Tuning a minibinder against a bacterial 8-oxo-dGTP diphosphatase

The target is a bacterial 8-oxo-dGTP diphosphatase, an enzyme that breaks down an oxidized nucleotide. Its binding site combines a helix, a partly acidic loop and a strand near the end of the chain.

Target sequence: MARAYARRVPYAPVLTTLAYVVRDGQVLMCHRIARDTDEQYGKWNGLGGKLEQSEDAAAGIIRELAEEAGIVPTAMTLRGTLNWPGFSGPDGHVFGLVFLVTAFEGEPPQRNVEGELRWVPLEDLMDLDMWEGDRHFLPLLFDDDPRPFHAVIPYAAGRPTGVTVTRL

Starting binder, 88 residues: DDDDDAGFSDREYKTFLALFELLAAGGVKLSITYRNPRHTVTATILSDDPDNPEFELDVQANPGSPATEEDVERVRRRARRDLAKILQ

Here is the predicted structure of the unmutated complex.
């Protein structure tokens, strides 16, 4: 009786938050150059990180923005959700909640513990050397549709094997 | 607009094309699906040969959509043309 349903293994991805902070047609990006042992060394990211046990996604991204960029968001929306099965290998799954921040208090420093913070024009984002998992959703992030996106981007061998996007 | 009975708005279509272009450059067989309440559009890249790209396109009205077969076929024809152009 109990054995049958106990054989189902729940999907258990690493939960992450991402924020893209926009000001005057530019996005605040982190150039990861603090440590050459970083898996993402030399790559450009939005801000964010892993969700902590006691946090909802909003609390998590507010903490990450304070820690990484010294800012407090004052206008922020959930831009979408992303599921990356296999992103970190066959059993390495990531699920992310993506926020767009359009107003904030504070001024980002030029550097943080991960590297340099720079304002990059929106039109130049596709030219940045970004981690594959970030690059593959940029068309969803800044399109002119105000609805949140919901997407699955499965990975094998470091490459996407498909993209499924839902908008309601 | 987004509530058009023909059902796949220009903004959604533009996003679908951008996803296709980005992922098709990877040179692997994959599927890109965009779903809204009225339609599901899937493009599947069938060839891993960059000199001879092939794709398949499936456009469906979702259950309960008021879209007609003619509406769906119009979307399918437009998409087939534009996706082929991206692969050229």
């Amino acid at each position: 009786m109990a054995r049958a349903y106990a054989r189902r293994v729940p999907y258990a991805p690493v939960l992450t938050t991402l924020a893209y902070v926009v000001r005057d047609g530019q996005v605040l990006m982190c150039h990861r150059i603090a440590r050459d042992t970083d898996e993402q060394y030399g790559k450009w990211n939005g801000l964010g990180g892993k969700l902590e046990q006691s946090e909802d996604a909003a609390a998590g991204i507010i903490r990450e923005l304070a820690e990484e960029a010294g800012i407090v968001p004052t206008a922020m929306t959930l831009r979408g959700t992303l599921n990356w099965p296999g992103f970190s290998g066959p059993d390495g799954h990531v699920f992310g909640l993506v926020f767009l921040v359009t107003a904030f208090e504070g001024e980002p420093p030029q550097r943080n513990v991960e590297g340099e913070l720079r304002w990059v024009p929106l039109e130049d984002l596709m030219d940045l050397d970004m981690w594959e998992g970030d690059r593959h959703f940029l068309p969803l992030l800044f399109d002119d549709d105000p609805r949140p996106f919901h997407a699955v981007i499965p990975y094998a061998a470091g490459r996407p094997t498909g993209v499924t996007v839902t908008r309601l | 607009d987004d509530d058009d009975d023909a059902g796949f708005s220009d903004r959604e279509y533009k996003t679908f094309l951008a996803l296709f272009e980005l992922l098709a450059a990877g040179g692997v067989k994959l599927s890109i699906t965009y779903r809204n309440p009225r339609h599901t559009v899937t493009a599947t890249i069938l060839s891993d040969d960059p000199d001879n790209p092939e794709f398949e396109l499936d456009v469906q009205a979702n259950p309960g959509s008021p879209a007609t077969e003619e509406d769906v076929e119009r979307v399918r024809r437009r998409a087939r043309r534009d996706l082929a152009k991206i692969l050229q």

Residues numbered above 100 here are the target's, and the rest are the binder's. The binder's second helix lies across target H136, P139 and the loop from D143 to R147, while its first strand pairs with target V163 to R167. Each step mutates the parent sequence, meaning the best design so far, and is compared with it. All structures and mutation effects are inferred from computer predictions, not measured.

Are E12D and L22R together enhancing, neutral or detrimental? Neutral, by prediction, so the parent sequence stays. D12 keeps the salt bridge to R147. R22 still meets P139 but gives up leucine's contacts with M126 and R135. The mutations could each be harmless, or they could offset one another.

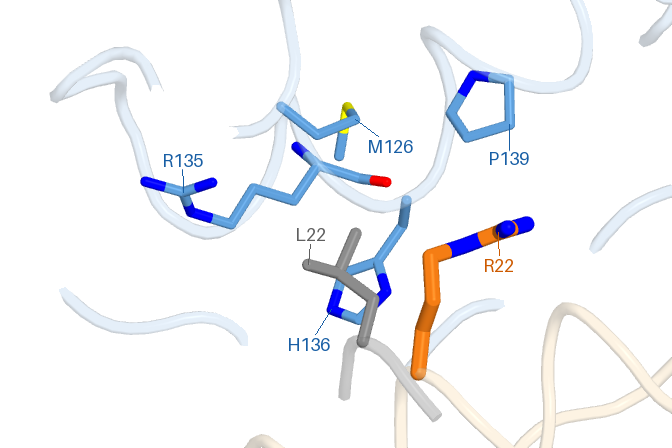
L22R near target M126, R135, H136 and P139, with the old side chain gray, the new one orange and target residues blue. In every panel, a dashed line is a polar contact in that particular model; a bond that most other predictions lack is treated as absent in the text.

Is the binder with V28Q and L30M weaker or stronger? Stronger in the model, and both mutations are kept. Loop residue V28 only grazes P160, whereas Q28 hydrogen-bonds to R159. On the strand, flexible M30 retains leucine's contact with T161 and adds H136 and P160. Longer reach at either position may explain the gain.

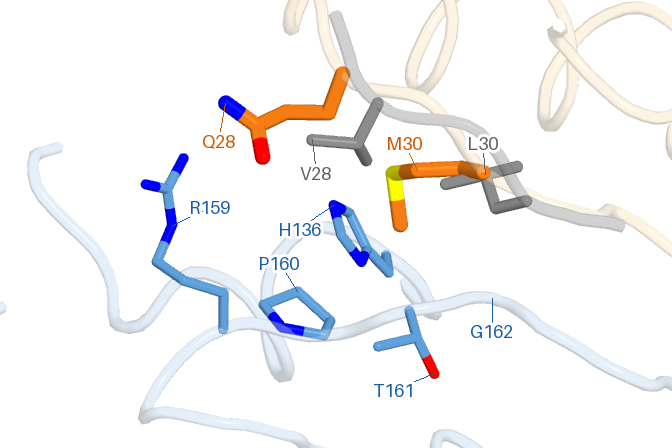
L30M and V28Q with target H136, R159, P160, T161 and G162.

Do Y34F and D82E raise binding? They are predicted to, and both carry forward. Removing the hydroxyl at strand position 34 costs a hydrogen bond to R167, but the ring now touches L140 as well as V165. A purely nonpolar ring plausibly suits these neighbors. Position 82, in the third helix, has no lasting target contact, though its contribution cannot be excluded.

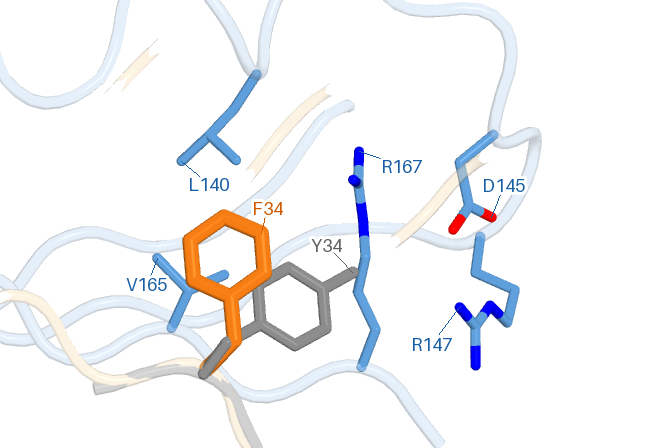
Y34F with target L140, V165 and R167.

Would I32T with R35K make a stronger or a weaker candidate? Neither; the model finds it equivalent, and it is set aside. T32 touches V163 as isoleucine does. K35 loses arginine's hydrogen bond to T166 but preserves the positive charge and the backbone pairing with V165 and R167, suggesting that the lost bond is dispensable.

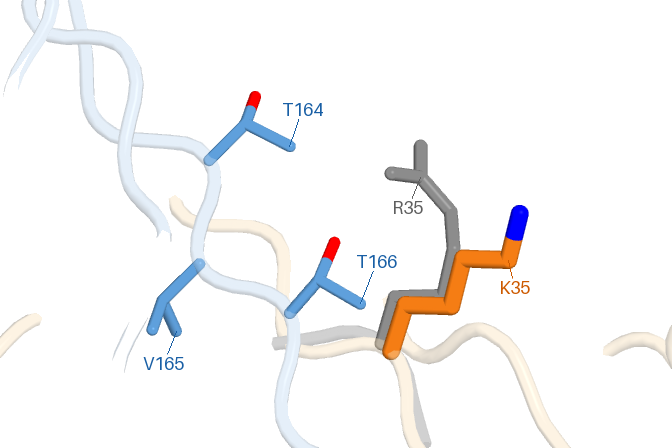
R35K with target T164, V165 and T166.

What do L19Y and M30N do to binding strength? Predicted strength decreases, so both are dropped. In the helix, Y19 adds contact with L140 and a hydrogen bond to the H136 backbone. N30 bonds to the G162 backbone but loses H136, and the R11 salt bridge to D144 disappears. The new bonds may not repay the cost of taking polar groups out of water.

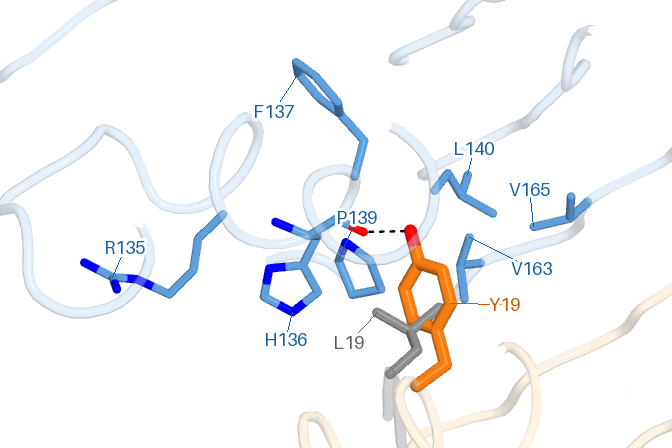
L19Y with target H136, P139, L140 and V163.

Do A18F and P37I raise, lower or preserve binding? They lower it in the prediction and are discarded. F18 rests against P139, which alanine merely brushes, and I37 touches L168 as proline does. Nearby, T15 loses its contact with L140 and its hydrogen bond to D143. The large ring may displace the helix, or the loop may miss proline's rigidity.

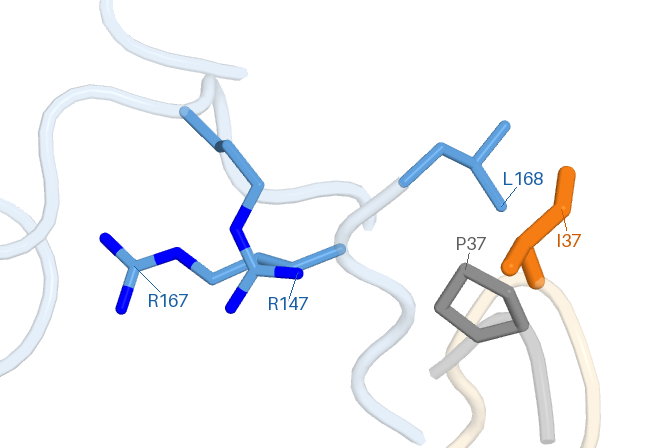
P37I with target R147, R167 and L168.

How should T15L with R35H be classified? As strongly detrimental in the model, and the parent sequence stands. The variant cannot be placed reliably on the target, so its contacts are unknown. Leucine cannot supply the hydrogen bond from T15 to D143, and histidine is shorter than arginine and mostly uncharged. Either change could be responsible.

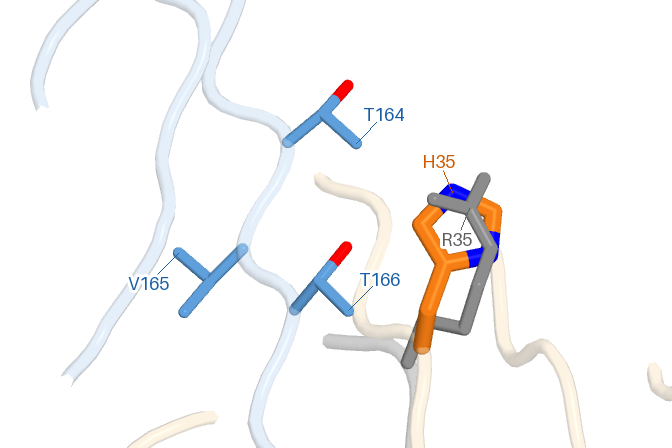
R35H with target T164, V165 and T166.

Weaker or stronger: the binder with R11P and E12A? Much weaker by prediction, with no dependable binding arrangement, so neither is kept. In the parent sequence, R11 forms a salt bridge with D144 and E12 with R147. The mutations erase both charges facing that loop, and proline may also disturb the helix.

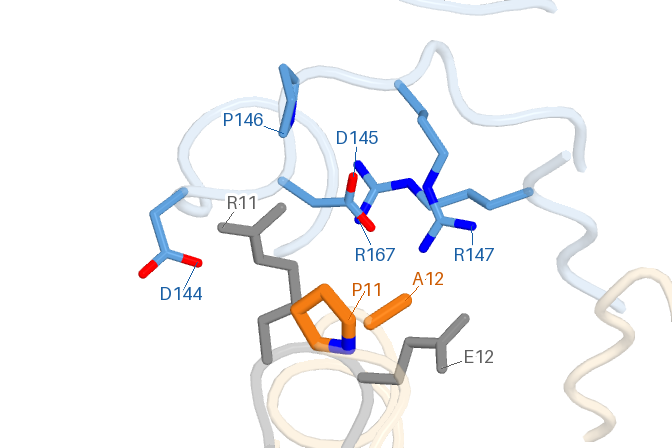
R11P and E12A with target D144, D145 and R147.

Do Q28L and S31A raise binding? They don't; predicted binding is flat, and the parent sequence remains. L28 trades hydrogen bonds with R159 and the P160 backbone for nonpolar contact with P160. A31 pairs with V163 just as serine does, through backbone atoms. Neither polar side chain appears essential.

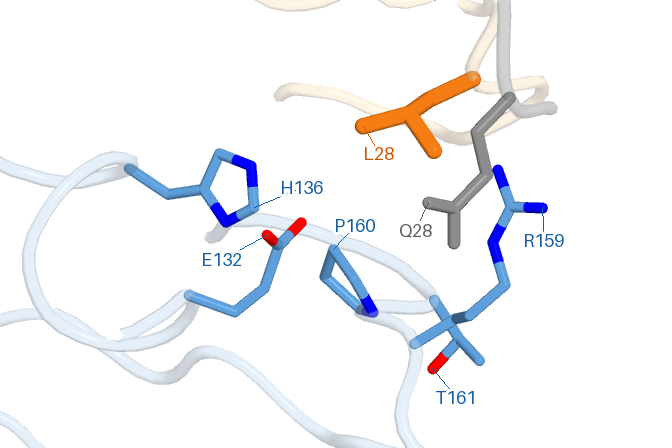
Q28L with target R159, P160 and T161.

Would R35T alone make a stronger or a weaker candidate? A far weaker one, the model suggests, and it is rejected. T35 keeps the backbone pairing and still touches T166, losing only the hydrogen bond to it. Lysine loses that bond too without apparent harm, so the contacts do not explain the drop. Length or positive charge may be what matters.

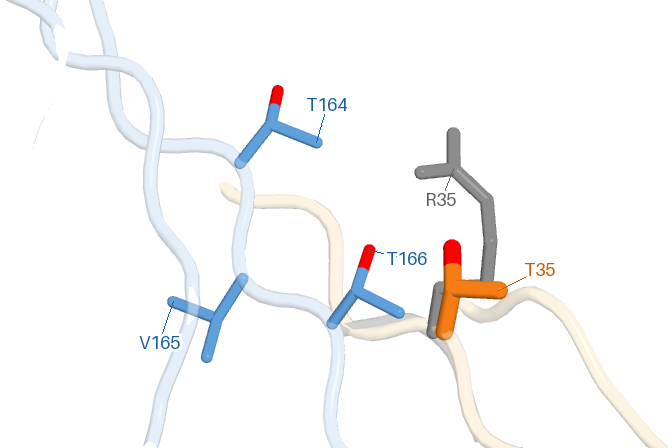
R35T with target T164, V165 and T166.

What is the impact of Q28I and R35E? Predicted binding strength falls sharply, and both are dropped. No trustworthy complex emerges. Isoleucine cannot make the side-chain hydrogen bonds of Q28, while glutamate reverses the charge at position 35. Given the earlier tolerance of leucine at 28, the reversal is the likelier cause.

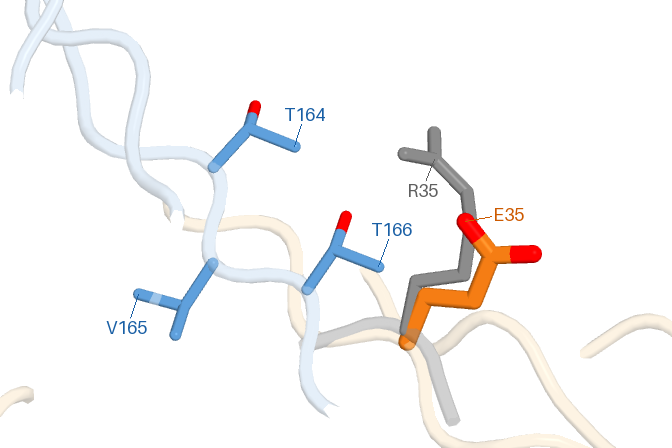
R35E, with the variant overlaid on the earlier design's pose, beside target T164, V165 and T166.

Does E12D alone raise, lower or preserve binding? It raises predicted binding and joins the parent sequence. The shorter acid keeps the R147 salt bridge and no longer sits close to negatively charged D145, which probably eases repulsion. T15 switches its hydrogen bond from D143 to R167, and R11 loses its bridge to D144. In the first step, L22R or the different background may have masked this benefit.

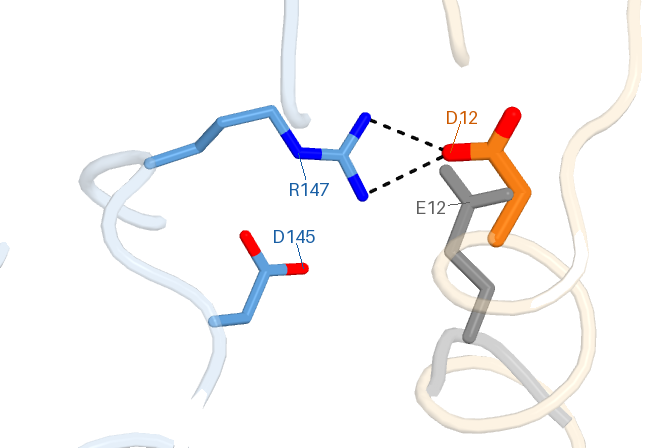
E12D with target D145 and R147.

Are L23F and F34R enhancing, neutral or detrimental? Severely detrimental in the model, which finds no convincing placement, and neither survives. L23 fits against H136 and V163, where a ring may be too bulky. F34 lies against V165 and R167, so arginine there would bring positive charge to a nonpolar patch beside another arginine.

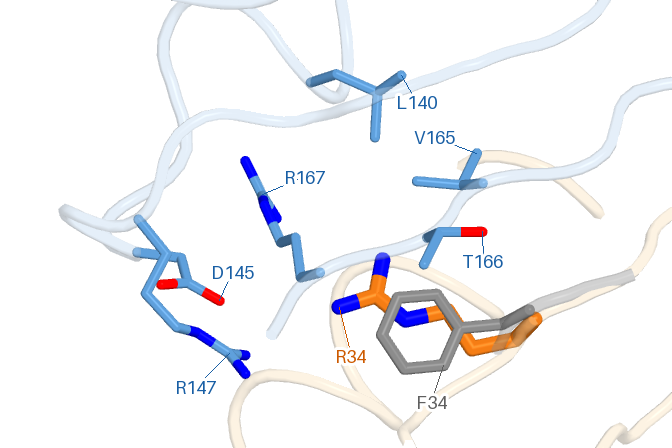
F34R with target L140, V165 and R167.

Is the binder with M30Q and F34W weaker or stronger? Far weaker, by prediction, so the parent sequence holds. Q30 exchanges contact with T161 and G162 for a hydrogen bond to H136. W34 adds L140 to phenylalanine's partners, but L19, L22 and L23 lose touch with V165, H136 and V163, respectively. The bigger ring may pry the helix away, although Q30 could share the blame.

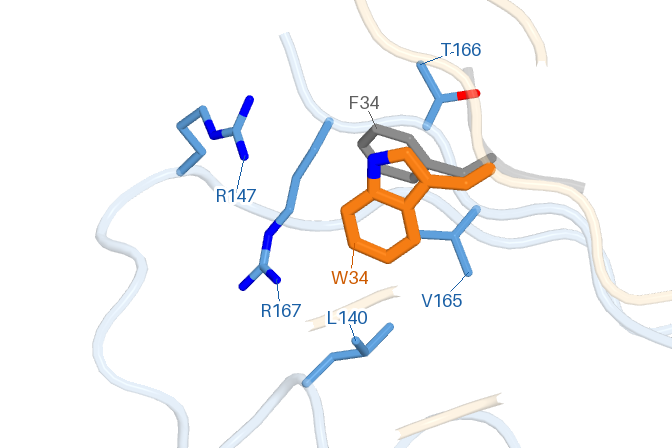
F34W with target L140, V165 and R167.

Do L22V and R77A raise binding? They do in the model, and both are adopted. V22 keeps H136, leaves M126 and P139, and meets R135, while I32 gains contact with V163. A smaller nonpolar side chain may let the helix settle differently. Position 77, in the third helix, makes no persistent target contact, so any effect there is probably indirect.

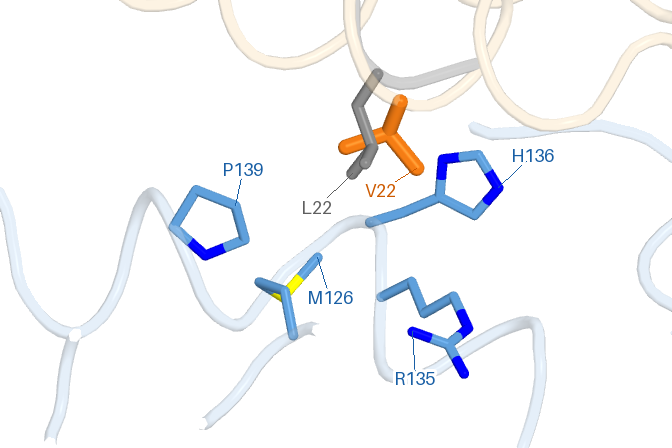
L22V with target M126, R135, H136 and P139.

Would D12E with R35M make a stronger or a weaker candidate? A much weaker one, it seems from the prediction, and it is abandoned. E12 still bridges to R147 but undoes a favorable mutation, and T15 returns from R167 to D143. M35 maintains the backbone pairing without hydrogen-bonding to T166. Methionine is long but uncharged, which fits a preference for positive charge here, though it is not tested alone.

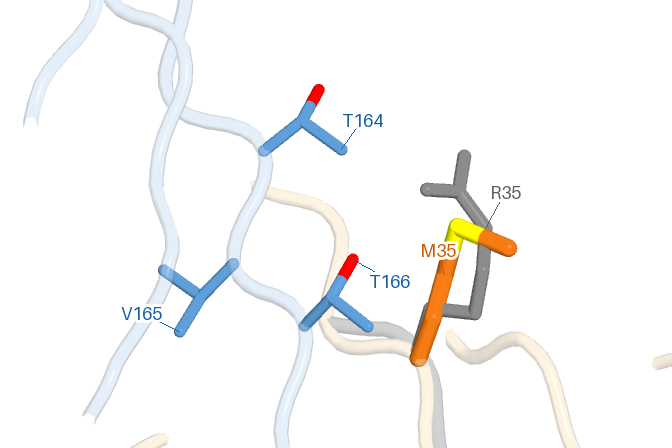
R35M with target T164, V165 and T166.

How do A18I and T33M affect binding strength? It is expected to decrease, so neither is retained. I18 contacts P139 and L140, where alanine only skims L140. M33 keeps threonine's backbone pairing and its contact with T164, while I32 loses V163. Bulk at 18 may again be unwelcome, or the strand may prefer threonine's branched shape.

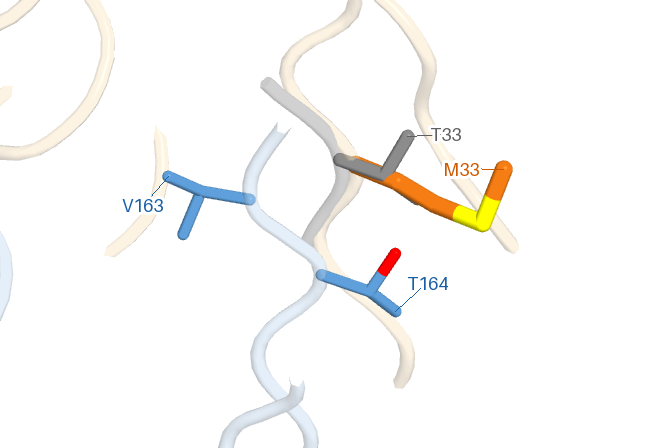
T33M with target V163 and T164.

Do A18S and I45R raise, lower or preserve binding? They raise it in the model, and both are carried forward. S18, like alanine, scarcely reaches L140, and position 45, on the second strand, stays out of regular contact with the target. No new contact accounts for the gain.

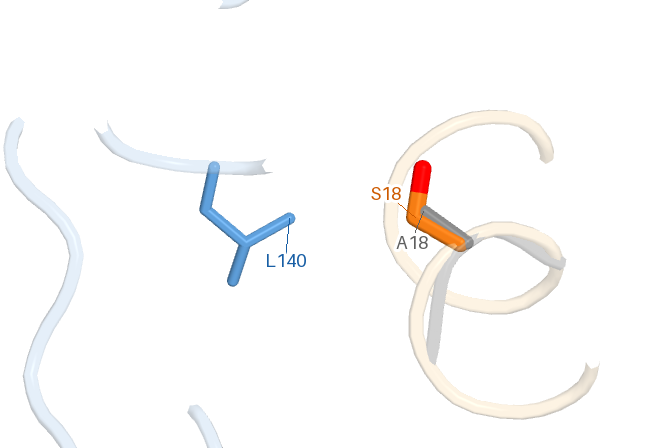
A18S beside target L140.

This last variant is the best overall, with a confidently modelled interface and predicted binding far better than the start. It carries E12D, A18S, L22V, V28Q, L30M, Y34F, R45 in place of isoleucine, R77A and D82E.

Final sequence: DDDDDAGFSDRDYKTFLSLFEVLAAGGQKMSITFRNPRHTVTATRLSDDPDNPEFELDVQANPGSPATEEDVERVRARARRELAKILQ

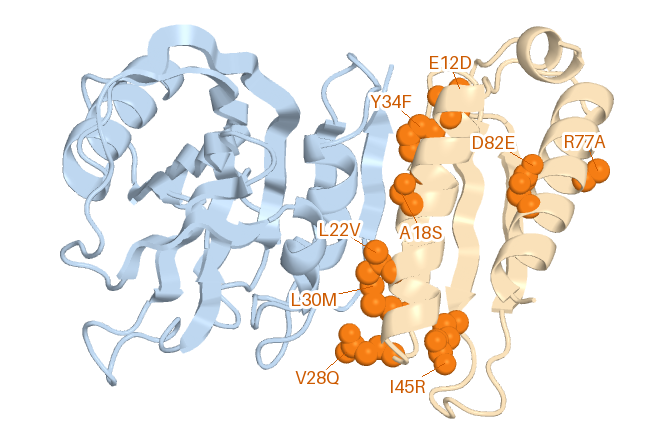
The whole final complex, with the target pale blue, the binder pale orange and side chains that differ from the start as orange spheres.

The predictions favor a binder whose strand pairs through positions 31, 33 and 35 with the backbone of target V163, V165 and R167. Position 35 appears to need a long, positively charged side chain: arginine serves and lysine seems tolerated, while every other replacement tried belongs to a far weaker prediction. Phenylalanine suits position 34 against V165 and R167, and methionine suits position 30 beside G162.

Along the helix, they favor charges facing the target loop, with R11 near D145, K14 bridging to D144 and the short acid D12 bridging to R147. T15 supplies a hydrogen bond to R167, while modest nonpolar side chains at 19 and 22 cover H136 and its neighbors. They disfavor removing the charges at 11 and 12, adding bulk at 18, 19, 23 or 34, and placing polar amides at 30, although each of these warnings comes from paired mutations whose effects remain entangled.